# Antibody Fv design against a PRORP domain-containing protein

The target was the pentacotripeptide-repeat region of a PRORP domain-containing protein.

Target sequence: MNRRGIPGEPDSYILLIKSYLSKGEPADAKTALDSMIEGGHIPESSLFRSVIESLFEDGRVQTASRVMKSMVEKGVMENMDLVAKILEALFMRGHVEEALGRIDLLMQSGCALQFDSLLSVLAEKGKTIAALKLLDFALREIAV

Starting Fv, with heavy (HC) and light (LC) chains each numbered sequentially: VH: QVQLVQSGAEVKKPGSSVKVSCKASGYTSTWDAIHWVRQAPGQGLEWIGYILPYYGFTEYNQKFKDKATITADESTNTAYMELSSLRSEDTAVYYCARGNDGLAYWGQGTLVTVSS VL: DIQMTQSPSTLSASVGDRVTITCSASSSIEDVHWYQQKPGKAPKLLIYTTDKLYSGVPARFSGSGSGTEFTLTISSLQPDDFATYYCHQSSSLPSTFGQGTKVEVK

Predicted starting complex, target first:
Amino acid sequence: MNRRGIPGEPDSYILLIKSYLSKGEPADAKTALDSMIEGGHIPESSLFRSVIESLFEDGRVQTASRVMKSMVEKGVMENMDLVAKILEALFMRGHVEEALGRIDLLMQSGCALQFDSLLSVLAEKGKTIAALKLLDFALREIAV
Amino acid sequence: QVQLVQSGAEVKKPGSSVKVSCKASGYTSTWDAIHWVRQAPGQGLEWIGYILPYYGFTEYNQKFKDKATITADESTNTAYMELSSLRSEDTAVYYCARGNDGLAYWGQGTLVTVSS
Amino acid sequence: DIQMTQSPSTLSASVGDRVTITCSASSSIEDVHWYQQKPGKAPKLLIYTTDKLYSGVPARFSGSGSGTEFTLTISSLQPDDFATYYCHQSSSLPSTFGQGTKVEVK
Repeated sequence: MNRRGIPGEPDSYILLIKSYLSKGEPADAKTALDSMIEGGHIPESSLFRSVIESLFEDGRVQTASRVMKSMVEKGVMENMDLVAKILEALFMRGHVEEALGRIDLLMQSGCALQFDSLLSVLAEKGKTIAALKLLDFALREIAV
Repeated sequence: QVQLVQSGAEVKKPGSSVKVSCKASGYTSTWDAIHWVRQAPGQGLEWIGYILPYYGFTEYNQKFKDKATITADESTNTAYMELSSLRSEDTAVYYCARGNDGLAYWGQGTLVTVSS
Repeated sequence: DIQMTQSPSTLSASVGDRVTITCSASSSIEDVHWYQQKPGKAPKLLIYTTDKLYSGVPARFSGSGSGTEFTLTISSLQPDDFATYYCHQSSSLPSTFGQGTKVEVK
């Protein structure tokens, strides 16, 4: 029995998540992913990617960011191309405190993060305030 | 346990200024924003802005850009909001709050009364 | 700026009633948060990110919705639930609140 009162097999969660994703229901897929993690199972990097991509493409940038946070916290360090896109989108939407918190998590976790690339993208897209905030963040972290 | 403690109520004359404090105690993070929200008597909630105390970065609701100045002292984990050129319509309870996914922690509120 | 409009503004209900409060955004948003406020008190977070119950909040509270339409439901109203409720979006700056819905004794 694999409903909310008893931990299920990881394959049951995986099938449920993939079913929600195939129906274009990324929010429900995210809920099932959370249940999988709460049940003590660590999703593979490809499953994390599928949920994050679906949320991001649905315009749910902060929700994708929360799944990315869970991914990194569980030691899954892949998908850095997608992570970079999420960080860019957070800054572009004005979610600076969230973006900086994610960057700190990534640095503490030993993930390679290309500040130069992120700064370039923000400047190229005319997001001067976001680029200045990221630069100020980087300078304070280096000066420490 | 995060706790936000605000300075006491203020009675002010029009044209003056007031500075409200918000001290965060207990468990805190260098990345956590402190938000300011106001509530005029019998009215709803209005977001004023936030500060990241460690970095000194602020964002303001444009409505309050020329009214409110948000600062912080990272060493004491205290945020401040100064309201300038006070008018009677600035009479409200001013809250500080924290949270990224919803504002989970709120100060007790500071009543600022502006009267002749 | 994204305007958040709650409906109804005031709701008279009895203990045991199912209460539904709606929140409409002027353009599509990712999530809403719901708060309860009693007179003289700071707001209290009930629901975050549309449908997640905050720690210590009774299970009779639930949230749902997407896009521009969001709902807070109290499945069986209790005496402690007479209060004012606010929806809140933080997906787009400036962060904005609904005007509030007062739930009062019938």

All structures and binding changes here are computational predictions, not experimental observations.

## The charged contacts and their neighbours

Round 1 combined HC p.Tyr54Trp/LC p.Asp31Ser. HC Tyr54 had grazed target Arg140, Glu141 and Val144, and LC Asp31 had a salt bridge to target Arg66. The predicted outcome was a loss of binding, so the starting design remained the reference, the best design so far. The tryptophan lay against target Arg140 with a backbone hydrogen bond, and LC Ser91 gained a hydrogen bond to target Gln62, but the new serine scarcely reached target Arg66. Losing the salt bridge may have outweighed those gains.

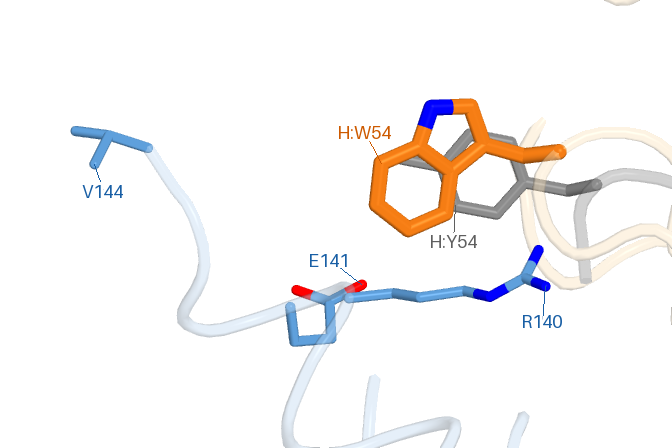
HC p.Tyr54Trp, with the old side chain in gray, the new one in orange, and target Arg140, Glu141 and Val144 in blue. Each close-up shows one of several predicted models, with close polar atoms joined by dashes; only those that persist from model to model count as bonds in the text.

Round 2 tested LC p.Lys52Phe, replacing a lysine that paired with target Asp34 but sat near the like charge of target Lys30. In predicted binding, this was a large step backward from the reference. The variant could not be placed reliably on the target. An aromatic ring probably suited these charged surroundings poorly.

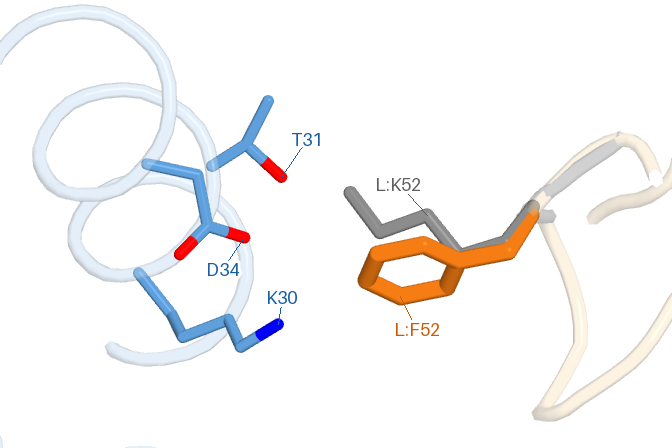
LC p.Lys52Phe overlaid on the earlier pose, with target Lys30, Thr31 and Asp34.

Round 3 made HC p.Glu59Asn/HC p.Asp101Ser, at residues that formed salt bridges with target Lys133 and Arg66, respectively. According to the model, the pair greatly decreased binding. No dependable pose emerged. Neutral side chains plausibly left the target's positive charges without partners, though neither mutation was tested alone.

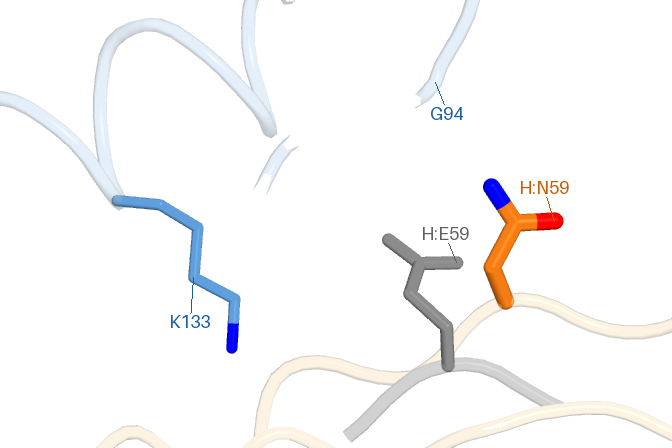
HC p.Glu59Asn with target Gly94 and Lys133.

Round 4 introduced HC p.Asn100Lys/LC p.Asp31Leu. The asparagine had lightly touched target Glu97 and Glu98, and the aspartate had paired with target Arg66. The computed effect on binding was strongly negative. The complex was too uncertain to interpret, but as in round 1, removing the acid at LC 31 may have contributed.

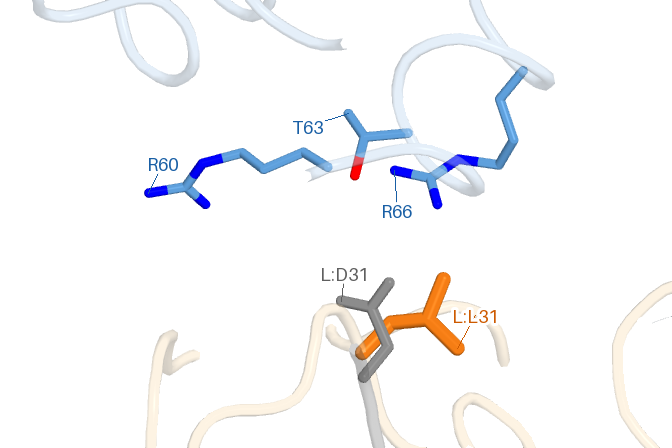
LC p.Asp31Leu with target Arg60, Thr63 and Arg66.

## The HC CDR2 aromatics and LC CDR3

Round 5 was HC p.Tyr50Leu, at a ring that rested against target Glu97. Predicted binding deteriorated sharply versus the reference. The model settled on no clear arrangement; leucine may have lacked the reach, flat face or hydroxyl needed here.

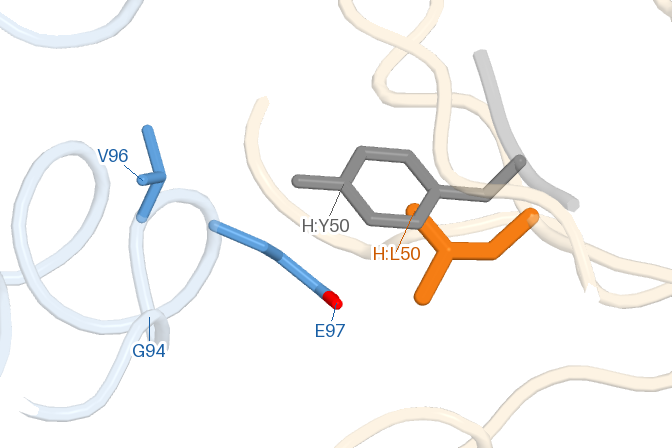
HC p.Tyr50Leu with target Gly94, Val96 and Glu97.

Round 6 tried HC p.Tyr50Gln/HC p.Asp101Leu, changing that same neighbour of target Glu97 and a salt-bridge partner of target Arg66. The modelled outcome was a large loss of binding, again without a trustworthy structure. A polar side chain may have been no substitute for the ring either, although the missing acid could also explain the result.

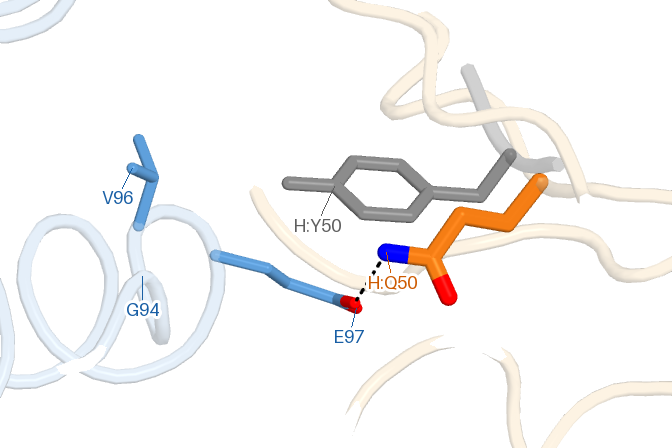
HC p.Tyr50Gln with target Gly94, Val96 and Glu97.

Round 7 paired HC p.Tyr55Thr/LC p.Ser92Ile. The tyrosine had lain against target Phe137 and Arg140 and hydrogen-bonded to target Glu141, while the serine only brushed target His95. For expected binding, this was a long step back from the reference. New contacts could not be assigned. Threonine was perhaps too small to replace the ring, but the isoleucine may have shared the blame.

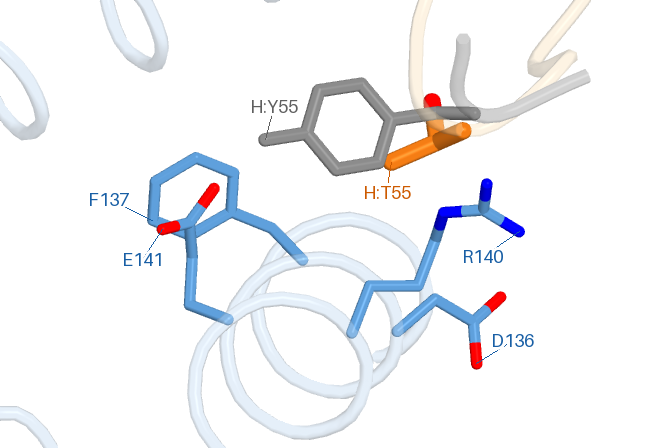
HC p.Tyr55Thr overlaid on the earlier pose, with target Phe137, Arg140 and Glu141.

Round 8 tested LC p.Ser91Thr, where the serine had a backbone hydrogen bond with target His95. According to the model, the mutation increased binding, and the variant became the reference. Threonine kept the same bond, so its own contacts did not explain the gain. Its branched side chain may have steadied the loop.

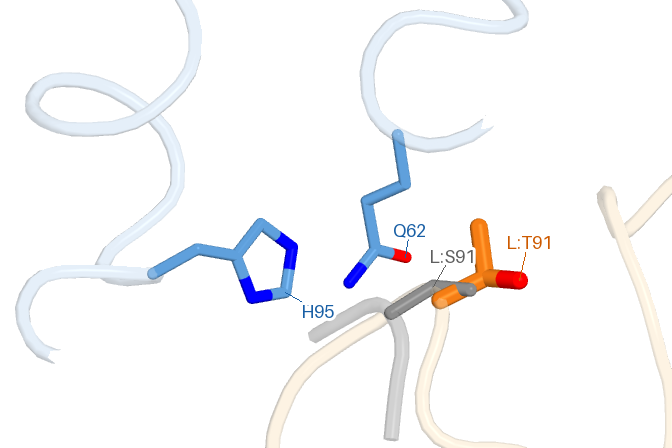
LC p.Ser91Thr with target Gln62 and His95.

Round 9 made HC p.Tyr55Trp/HC p.Phe57Gln. In the new reference, HC Tyr55 contacted target Leu100 and Phe137, and HC Phe57 contacted target Val96 and Lys133. The predicted effect on binding was strongly negative, and the pair was dropped. Tryptophan retained only target Leu100, and glutamine hardly met target Val96. Reduced nonpolar packing was a likely cause, at either position or both.

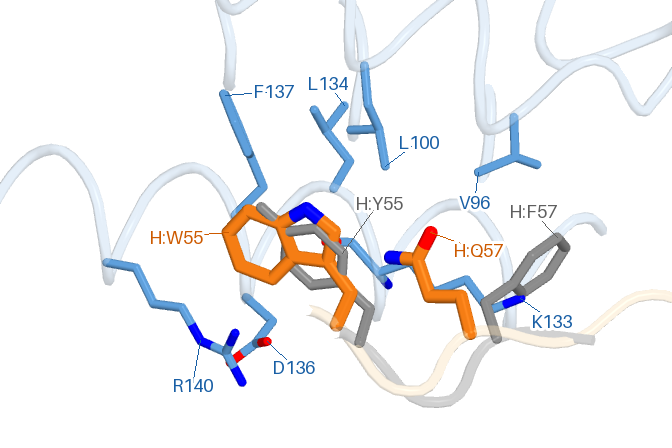
HC p.Tyr55Trp/HC p.Phe57Gln with target Val96, Leu100, Lys133 and Phe137.

Round 10 introduced HC p.Leu52Ile/HC p.Tyr55Phe. The leucine had rested on target Glu97, and the tyrosine on target Leu100 and Phe137. Computed binding improved over the reference, and both mutations were carried forward. Isoleucine touched target Val96 as well as Glu97, while phenylalanine settled among target Leu100, Ala130, Lys133 and Leu134. Without a hydroxyl to bury, the ring may have fitted this largely nonpolar helical surface better, though the two mutations were not separated.

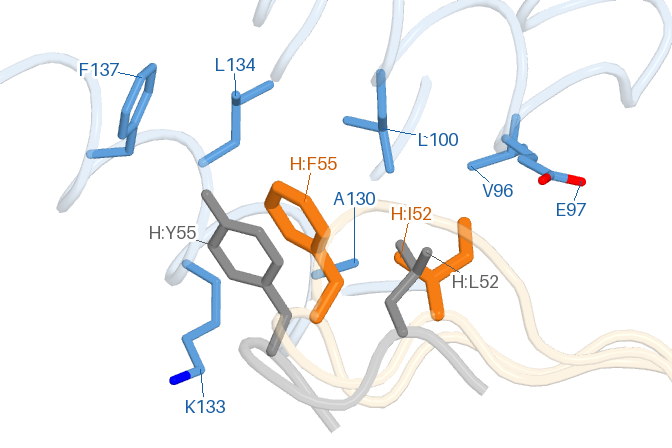
HC p.Leu52Ile/HC p.Tyr55Phe with target Val96, Glu97, Leu100, Ala130, Lys133 and Leu134.

## HC position 54 and the light-chain loops

Round 11 combined HC p.Tyr54Glu/LC p.Lys52Phe. The tyrosine now leaned on target Lys133 and had a backbone hydrogen bond with it; the binder's lysine lay near target Lys30, no longer paired with target Asp34. The predicted outcome was a large loss of binding, and the reference stood.

Glutamate kept the backbone bond but not the packing, and phenylalanine met target Lys30, Thr63 and Arg66. The pose shifted: LC Asp31 traded target Arg66 for Arg60, and HC Asp101 gained a salt bridge to target Arg102 while approaching the like-charged target Glu98. HC Ala33 and Thr58 lost backbone bonds to target Glu97 and Lys127. Given round 2, the phenylalanine probably contributed to the loss despite its new contacts.

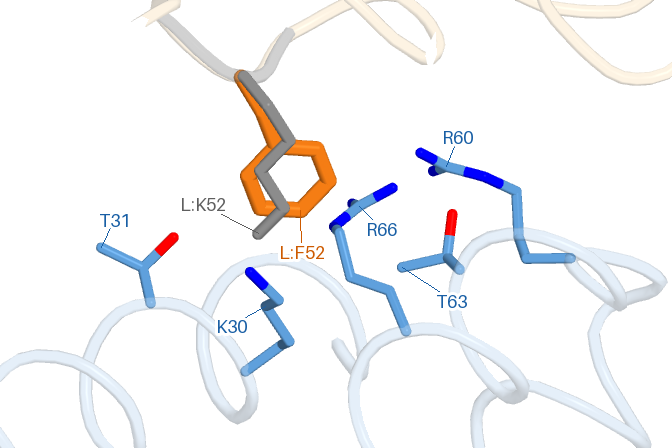
LC p.Lys52Phe, with the old binder overlaid on the new pose beside target Lys30, Thr63 and Arg66.

Round 12 tried LC p.Leu93Phe, at a residue lying over target Gly94. In modelled binding, this was neither a gain nor a loss, and the reference kept leucine. Phenylalanine covered the same glycine, so its extra bulk apparently added little.

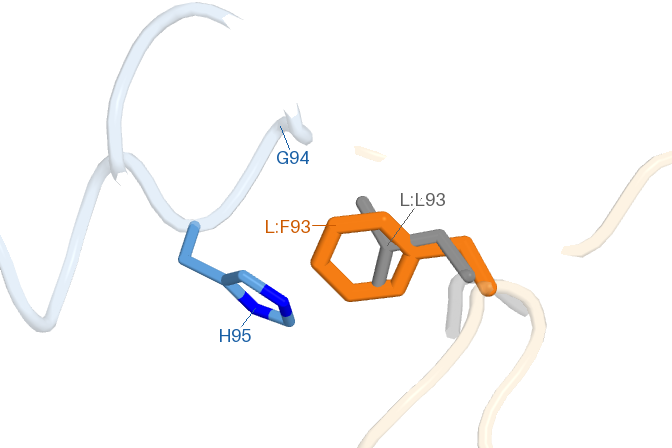
LC p.Leu93Phe with target Gly94 and His95.

## Around HC position 57

Round 13 made HC p.Asp32Ser/HC p.Phe57Tyr. The aspartate had only skimmed target Glu97, and the phenylalanine now sat against target Val96, Lys127 and Ala130. The model predicted increased binding, and this variant became the reference.

Serine remained just as marginal a contact. Tyrosine kept the ring's partners, added target Leu122 and hydrogen-bonded to target Lys125. Nearby, HC Tyr50 gained a hydrogen bond to the backbone of target Val96, HC Thr58 gained one to target Lys127, and HC Ile52 reached target Leu100. The new hydroxyl at HC 57 may have anchored the loop, but removing an acid near target Glu97 could also have helped.

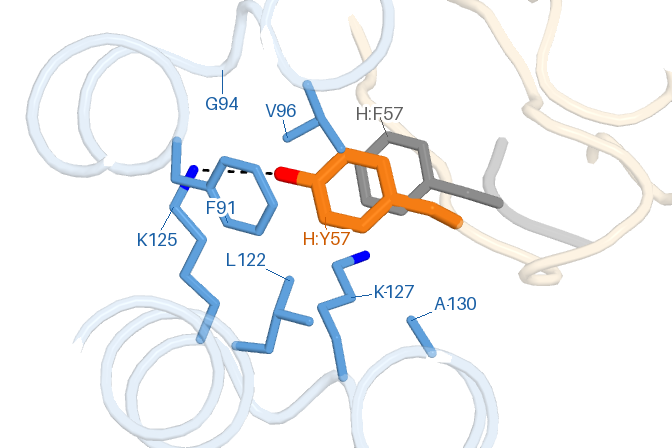
HC p.Phe57Tyr with target Val96, Leu122, Lys125, Lys127 and Ala130.

Round 14 paired HC p.Tyr57Leu/LC p.Thr91Ser, replacing the tyrosine bonded to target Lys125 and the threonine with a backbone bond to target His95. The expected effect on binding was negative, and neither was kept. Serine preserved the backbone bond. Leucine held target Val96, Lys127 and Ala130 but lost Leu122 and Lys125, and the three neighbouring gains of round 13 disappeared, although LC Lys52 regained target Asp34. Both mutations may have mattered, since the serine reversed round 8.

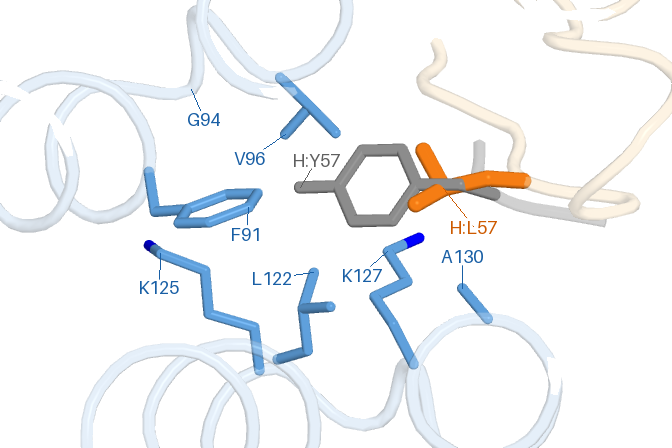
HC p.Tyr57Leu with target Val96, Leu122, Lys125, Lys127 and Ala130.

Round 15 tested HC p.Tyr57Met alone, at the ring contacting target Val96, Leu122, Lys125, Lys127 and Ala130. Predicted binding deteriorated versus the reference. Methionine touched only target Val96. HC His35 gained a hydrogen bond to target Glu97, but HC Tyr50 lost its bonds to the backbone of target Gly94 and Val96, and HC Thr58 lost one to target Lys127. As with leucine, this suggested that tyrosine's ring and hydroxyl helped position its neighbours.

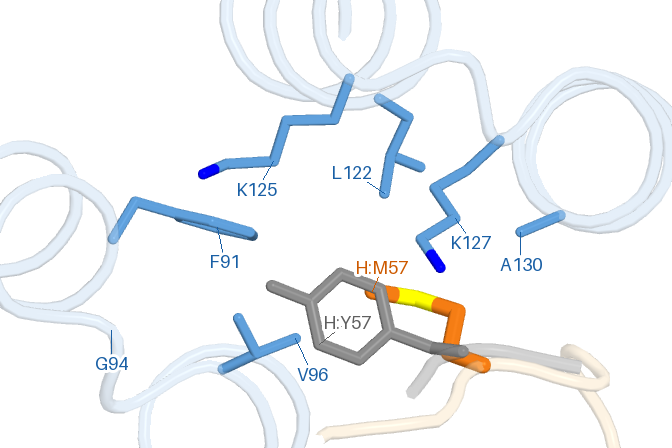
HC p.Tyr57Met with target Val96, Leu122, Lys125, Lys127 and Ala130.

## The whole interface

The best design came from round 13 and was predicted to bind far better than the start. It carried HC p.Asp32Ser/HC p.Leu52Ile/HC p.Tyr55Phe/HC p.Phe57Tyr/LC p.Ser91Thr.

Final sequence: VH: QVQLVQSGAEVKKPGSSVKVSCKASGYTSTWSAIHWVRQAPGQGLEWIGYIIPYFGYTEYNQKFKDKATITADESTNTAYMELSSLRSEDTAVYYCARGNDGLAYWGQGTLVTVSS VL: DIQMTQSPSTLSASVGDRVTITCSASSSIEDVHWYQQKPGKAPKLLIYTTDKLYSGVPARFSGSGSGTEFTLTISSLQPDDFATYYCHQSTSLPSTFGQGTKVEVK

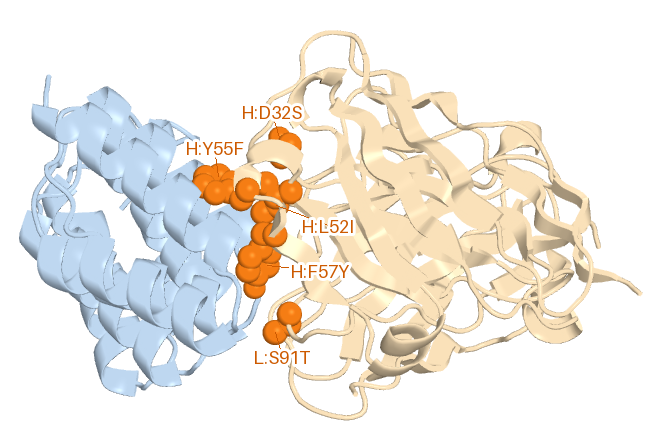
The final complex, with the target in pale blue, the binder in pale orange and the mutated side chains as orange spheres.

The predictions favored a nonpolar, ring-rich HC CDR2 over target Val96, Leu100, Ala130 and Leu134: Ile52 and Phe55 for packing, with Tyr50 and Tyr57 supplying hydrogen bonds. Around it, they favored keeping acids opposite the target's basic residues, HC Glu59 at target Lys125 and both HC Asp101 and LC Asp31 at target Arg66, although these were changed only in double mutants. They also preferred threonine to serine at LC 91. HC Trp31 and LC Glu30 contributed packing and hydrogen bonds, respectively, but were never varied.

The predictions argued against non-aromatic replacements at HC 50, 55 and 57, with single-mutation evidence at 50 and 57, as well as against phenylalanine at LC 52 and neutralizing the salt-bridging acids. Every predicted gain came from modest changes that preserved the aromatic rings and those acids.